# Antibody substitutions against a Vibrio OmpA family protein

The target was an OmpA family protein from Vibrio.

Target sequence: MKKYLLSMMFIAMPAIGALEKSGTTQVDSVLSYSVFGSGDLTFNIKDRLGKCEGGFWFNKNDPGYEANISTLLSAFHANAKVNVQGHSEQRWAGSHSNYCHLYLIRLVK

Starting antibody Fv, numbered sequentially along each chain: VH: QVQLQQSGDDLVKPGASVKLSCKASGYTFTDSYMDWIKQRPGQGLEWIGRIDVYNLITYYNEIFKGKATLTVDISSSTAYIQLSSLSSEDSAVYFCARTSKGPDLEIYWGQGTSVTVSS VL: DIQMTQSPASLSASVGETVTITCRTSGDVKKVLAWYQQKQGKSPQLLVYNANKLADGVPSRFSGSGSVTQYTLKISSLQPEDFGNYYCQHGYLVPFTFGGGTKVEIK

Computed backbone of the complex, before any changes:
């Protein structure tokens, strides 16, 4: 039984949401806030994830902020295929709906 | 059990500032948002904004930017709202509300603080 | 901003009746809509979120429904403790605007 490590994770750490992964899909819409939060940006995908039913969010505090903006906009305008992953443990502050915190966005062919 | 104890009612003069408090107990203070809501008689409810108690990022309704400032003191589990340049339009009951960050929405409200701005 | 229009502004009903309150939104709120009850002199309490999900501890005589721009709160078999004010609020995107309220009075 690996009770020791698992027990420490359940007792000492706050709940950590699962990493949600899309299949191959397309970006459906993008919303960029100029000043709300820390320059918060949201987007959603055509084949929505149940635990990310509102979409995905990220902001200027994320180290990949500018690179993810470039990747996202390229995918949106080209109507390209993407895979998207995000964390579902905490809702984005800008909605009562579930938006997952973006982990990655991948362009695919 | 979640409890939010708000500071006592205030009578203030136009042009002044007031700082209202909301002391939290019965949950992990840093695991939530603290929202503030204004209620004027006949005007209904207005969402002022929220503070993420974990990372201290604030989110304001645009009409309250410059009017309201949201802060927390984690060591005392207390949230604050400061209202500046008070006018008669600021006379209202102000509620704090602890809002869950999880997928199911849970909201627990303080009892409210009445602010009266009189000339 | 999304405007929230509640109707009726007030209603009178007897204990045991079923009442319905409507909230119309100026734009699609994607079912991200909440209902609150506020008794006189008290703070609001969450009843329903995401259009049809009952908050913990709320009696099953409360139910919510709707989509896009039209939402309904239904109170079946009205009880004496149900008198008060009811507000809708969208939570779709900030700002989270509230409806103007509906006062439910005893007949």
């Amino acid at each position: 039984m690996k009770k020791y490590l698992l027990s420490m994770m359940f007792i000492a750490m706050p709940a950590i949401g699962a990493l949600e992964k899309s299949g191959t899909t397309q970006v459906d819409s993008v919303l960029s806030y100029s000043v709300f939060g820390s320059g918060d940006l949201t987007f959603n995908i055509k084949d929505r994830l149940g635990k990310c039913e509102g979409g995905f969010w990220f902001n200027k505090n994320d180290p990949g902020y500018e690179a993810n903006i470039s990747t996202l906009l390229s995918a949106f305008h080209a109507n390209a295929k993407v895979n998207v992953q995000g964390h579902s443990e905490q809702r984005w502050a800008g909605s009562h709906s579930n938006y997952c915190h973006l982990y990655l966005i991948r362009l695919v062919k | 059990q979640v409890q939010l104890q708000q500071s006592g009612d205030d009578l203030v003069k136009p042009g002044a500032s007031v700082k209202l408090s909301c002391k939290a107990s019965g949950y992990t203070f840093t695991d939530s948002y603290m929202d503030w809501i204004k209620q004027r008689p006949g005007q209904g409810l207005e969402w002022i904004g929220r503070i993420d108690v974990y990372n201290l990022i604030t989110y304001y309704n645009e009409i309250f930017k410059g009017k309201a400032t949201l802060t927390v003191d984690i060591s005392s589990s207390t949230a604050y709202i400061q209202l500046s340049s008070l006018s008669s339009e600021d006379s209202a009951v102000y509620f704090c509300a602890r809002t869950s960050k999880g997928p199911d929405l849970e909201i627990y409200w303080g009892q409210g603080t009445s602010v009266t701005v009189s000339s | 901003d999304i405007q929230m229009t509640q109707s009726p502004a007030s209603l009178s009903a007897s204990v045991g009746e079923t009442v319905t309150i409507t909230c119309r939104t100026s734009g699609d709120v994607k079912k991200v809509l909440a209902w609150y009850q506020q008794k006189q002199g008290k703070s609001p309490q969450l009843l329903v979120y995401n259009a049809n999900k009952l908050a913990d501890g709320v009696p099953s005589r409360f139910s919510g429904s709707g989509s896009v721009t039209q939402y309904t709160l239904k109170i079946s078999s009205l009880q004496p403790e149900d008198f008060g004010n009811y507000y809708c609020q969208h939570g779709y995107l900030v700002p989270f605007t509230f409806g103007g309220g509906t006062k439910v009075e005893i007949k």

All structures and binding outcomes here were predicted by computer rather than measured.

## VL CDR3 and the target loop around G94

Let's begin with VL L93I, which came out level with the parent sequence in the prediction. Leucine had rested against target L31 and W92, whereas isoleucine only grazed target Y33 and G94. VL V94 lost its backbone hydrogen bond to target G94, while the VH P103 backbone gained one to target N98. Perhaps these changes offset each other. The leucine stayed.

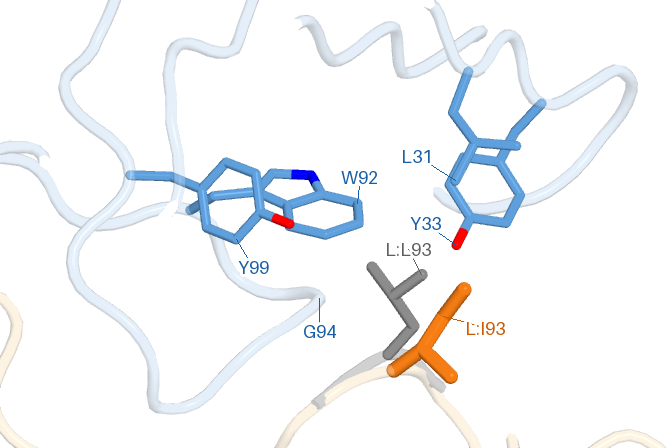
VL L93I near target L31, Y33, W92 and G94, with the old side chain gray, the new one orange and the target's residues blue. Dashes in these pictures mark polar contacts in a single prediction; the discussion ignores those that don't recur across predictions.

VH S100T with VL V94R was a far poorer predicted binder. The serine had hydrogen-bonded through its backbone to target R91, and the valine had nestled against target Y33, F36 and G94. A long, charged arginine may suit that aromatic patch badly. However, this mutant had no reliable modelled pose, and neither substitution was tested alone.

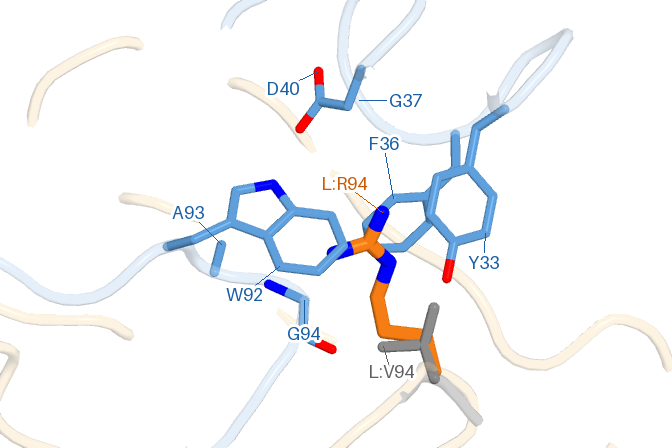
VL V94R near target Y33, F36 and G94, with the mutant laid onto the parent's pose.

## The VH residues around target R91 and A93

VH Y59R plus VH T99Y was predicted to destabilize the complex severely. VH Y59 had lain against target F36, G37 and A93, while VH T99 had only skimmed target R91. Losing a flat ring, or adding a bulky one in a tight space, could each have been responsible. The mutant's position on the target was too uncertain to tell.

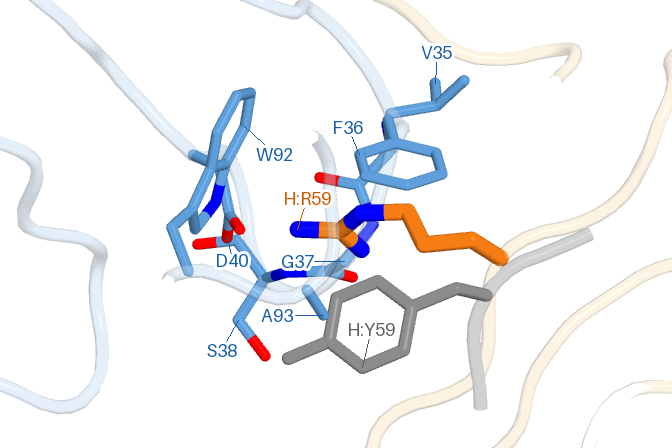
VH Y59R near target F36, G37 and A93, superimposed on the parent's pose.

Combining VH Y33M and VH L105D also put the design far behind in the prediction. The tyrosine had hydrogen-bonded to the backbone of target R91 and A93, and the leucine had leaned on target H96. No trustworthy complex emerged, but methionine lacks the hydroxyl for those bonds, and aspartate brings charge to a formerly nonpolar contact.

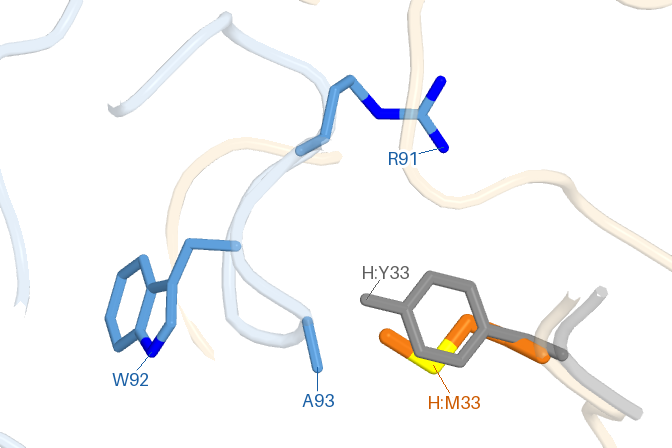
VH Y33M beside target R91, W92 and A93, placed on the parent's pose.

The mutant carrying VH Y33F and VH S100P was expected to be a much weaker binder. Phenylalanine kept the ring but dropped the hydroxyl, while proline removed a backbone NH and restricted the loop. Both could have disturbed the hydrogen bonds to target R91, although there was no dependable pose to check this against.

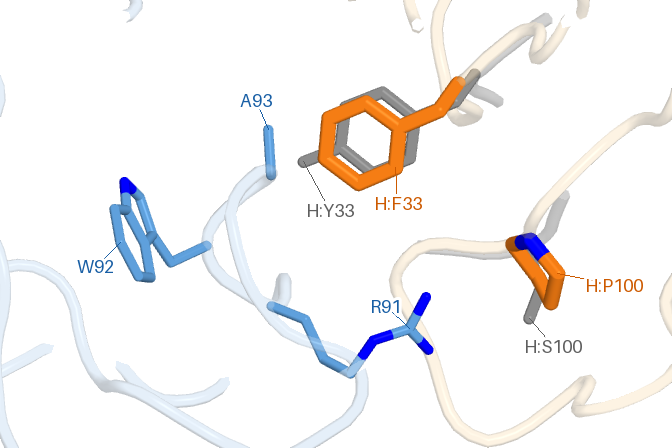
VH Y33F and VH S100P beside target R91, W92 and A93, overlaid on the parent's pose.

VH R50H together with VH L105G gave a poorer predicted binder. The arginine had touched target A93 and hydrogen-bonded to its backbone. Histidine might fall short of that reach, and glycine left no side chain to meet target H96. Again, the new contacts could not be placed with confidence.

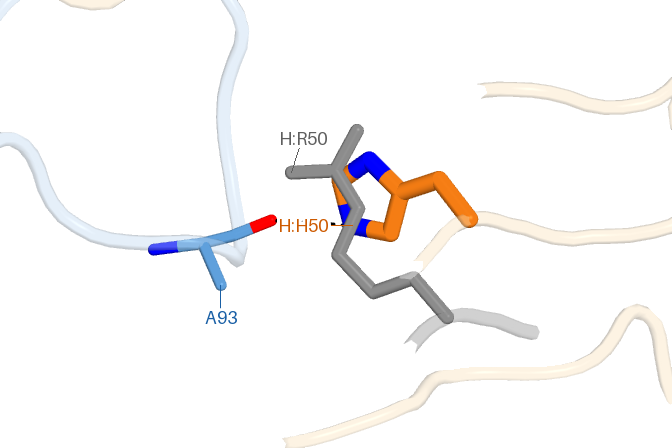
VH R50H near target A93.

## Both chains along target Q90 to H96

Next came VH K101A with VL G91E, which fell far behind in the prediction and yielded no convincing pose. The lysine had lain along target Q90, with a backbone hydrogen bond to target R91. The glycine backbone had bonded to target S95 and H96. Alanine may have given up useful packing, or glutamate may have buried a charge.

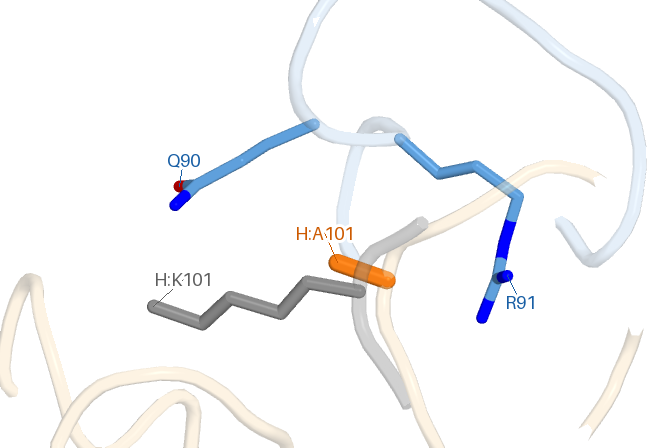
VH K101A beside target Q90 and R91, laid onto the parent's pose.

Pairing VH Y59R with VL Y92I was predicted to destabilize the complex greatly. VL Y92 had used its backbone to bond to target S95, which isoleucine could in principle also do. That cast some suspicion on the recurring loss of the VH Y59 ring, though the uncertain pose left the cause open.

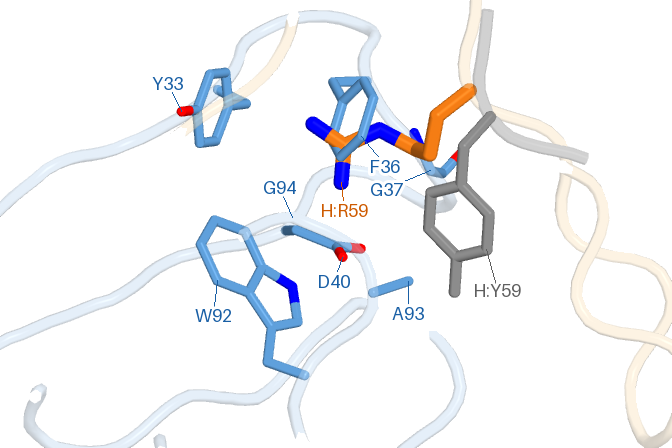
VH Y59R near target F36, G37 and A93, with this mutant set on the parent's pose.

With VH Y59Q and VL L93E, the antibody was expected to bind much more weakly. Both substitutions put polar side chains where the parent had met hydrophobic target residues: F36 for the tyrosine, L31 and W92 for the leucine. Lost packing was a plausible explanation, but no reliable structure supported it.

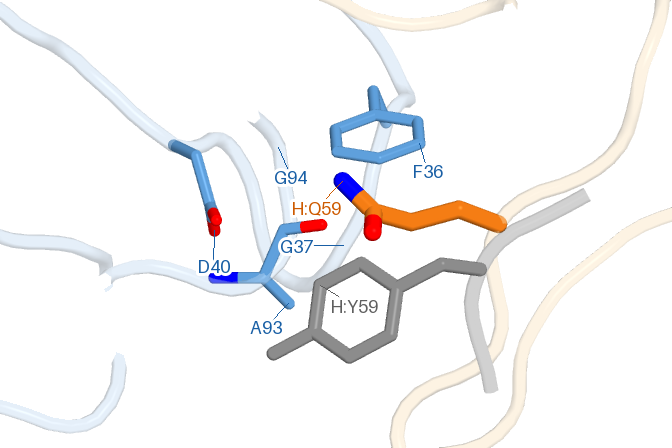
VH Y59Q near target F36, G37 and A93, superimposed on the parent's pose.

VH K101Q plus VL L93V came out behind in the prediction. Valine might have been too short to reach target L31 and W92, yet isoleucine had given up that packing at no apparent cost. The lysine's contact with target Q90 may therefore have mattered too. Without a credible pose, the two could not be separated.

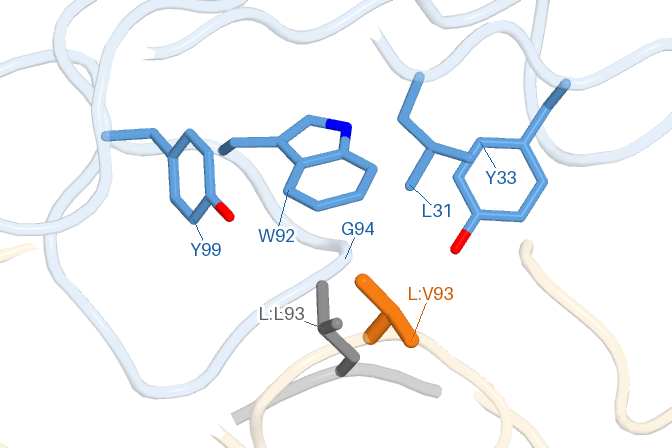
VL L93V near target L31, Y33 and W92.

VH Y33M returned alongside VL F96Y, making a far poorer predicted binder with no settled pose. The phenylalanine had sat against target G94, S95 and H96, where an added hydroxyl might not fit. The methionine would also have cost the hydrogen bonds of VH Y33. The starting design remained the parent sequence.

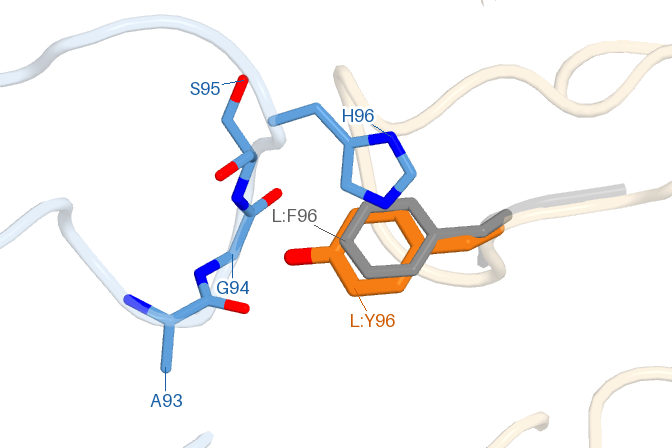
VL F96Y near target G94, S95 and H96, overlaid on the parent's pose.

## VH CDR2 and the target surface near G37

On its own, VH I57Y was predicted to stabilize the complex. Isoleucine had touched target G37, whereas the longer tyrosine reached target N61, packing against it and forming a hydrogen bond. The VH P103 backbone also gained a bond to target R91. These added contacts probably helped, and the mutant became the parent sequence.

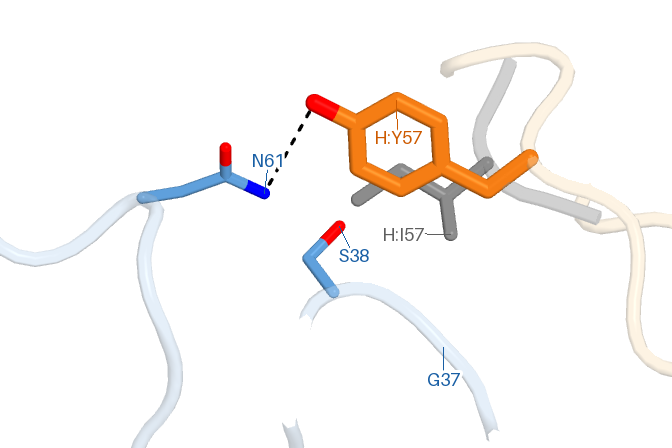
VH I57Y near target G37, S38 and N61.

From there, VH Y57L with VH D104Q was a better predicted binder still. Leucine gave up target N61 and settled against target G37 and S38, so that hydrogen bond was evidently dispensable. Both leucine and tyrosine may simply have met the surface better than isoleucine, which branches close to the backbone. Glutamine, like aspartate before it, only brushed target R91, so the contacts did not explain any benefit there. The credit could not be divided, and both substitutions were carried forward.

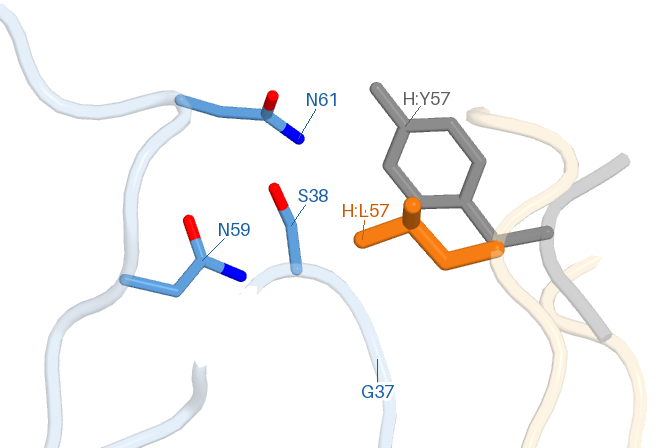
VH Y57L near target G37, S38, N59 and N61.

## The CDR3 loops near target H96 and N98

VH P103S left predicted binding essentially unchanged. Proline had been in glancing contact with target S88, E89, R91 and N98, and serine remained just as loosely engaged with the last two. The parent sequence was retained.

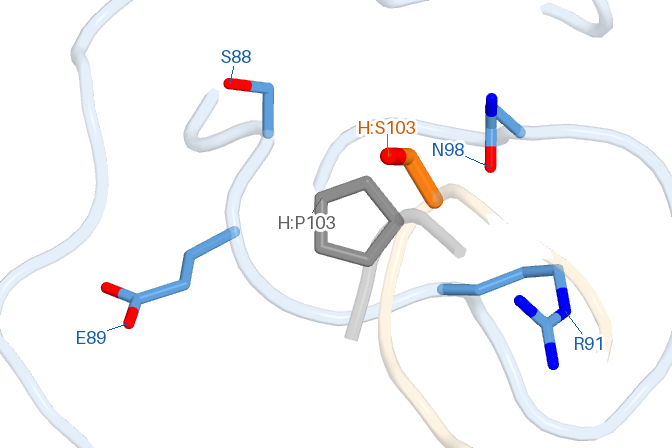
VH P103S near target S88, E89, R91 and N98.

VH P103S combined with VL G91L came out ahead in the prediction. VL L91 packed against target H96 and kept the backbone bond to it, though not the one to target S95. VH S103 now bonded to the target H96 backbone and to target N98, using both its own backbone and its side chain. VH Y33 and VH R50 also closed on target H96, the arginine adding a hydrogen bond. In exchange, VH Y33 lost its bonds to target R91 and A93, and VH S100 lost its bond to target R91.

Because serine alone had changed little, the leucine seemed to have prompted this rearrangement, although it may have needed the serine to do so. Both were kept.

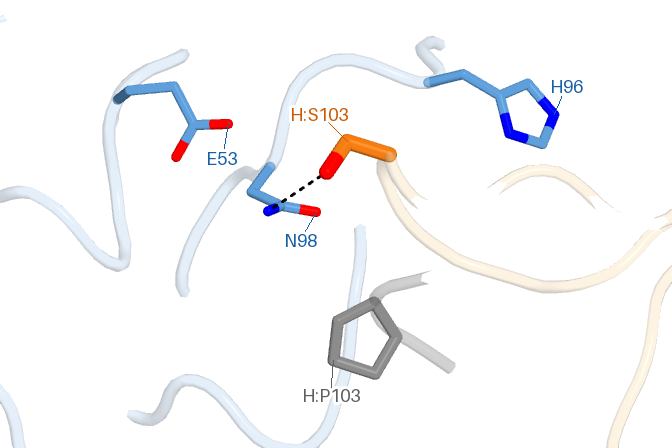
VH P103S near target E53, H96 and N98, with the previous binder laid onto the new pose.

## The interface as a whole

That mutant was the best overall, carrying VH I57L, VH P103S, VH D104Q and VL G91L. It was expected to be a far stronger binder than the starting design, and its interface was modelled with confidence.

Final sequence: VH: QVQLQQSGDDLVKPGASVKLSCKASGYTFTDSYMDWIKQRPGQGLEWIGRIDVYNLLTYYNEIFKGKATLTVDISSSTAYIQLSSLSSEDSAVYFCARTSKGSQLEIYWGQGTSVTVSS VL: DIQMTQSPASLSASVGETVTITCRTSGDVKKVLAWYQQKQGKSPQLLVYNANKLADGVPSRFSGSGSVTQYTLKISSLQPEDFGNYYCQHLYLVPFTFGGGTKVEIK

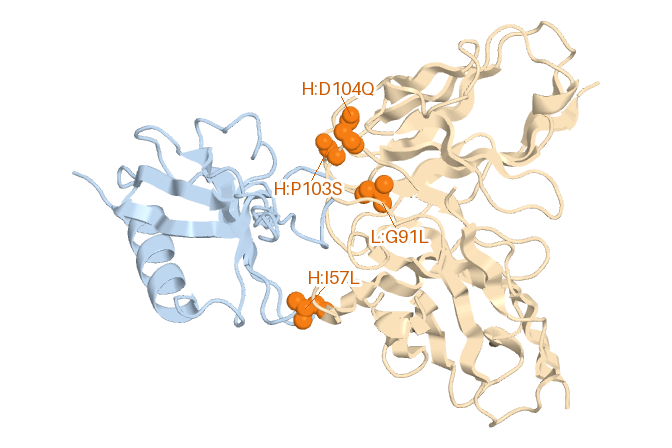
The whole final complex, with the target pale blue, the binder pale orange and the side chains that differ from the start as orange spheres.

So what did this target want? The predictions favored surrounding target H96, with leucines at VL 91 and VH 105, valine at VL 32, tyrosine at VH 33 and arginine at VH 50. Alongside VL L91, they favored a small hydrogen-bonding serine at VH 103, facing target N98.

Around target F36, G37 and S38, they favored hydrophobic packing from VH L57, VH Y59 and VL V94, with the tyrosine also bonding to target D40. VL L93 covered target L31 and W92, though isoleucine was tolerated. VL F96 lay against target G94 and S95, and VH K101 against target R91.

The predictions argued against adding charge at VH 59, VH 105 or VL 91, 93 and 94, and against replacing VH Y33, VH R50, VH Y59 or VH K101. Those warnings all came from paired substitutions with uncertain poses, so they remained tentative for any single position.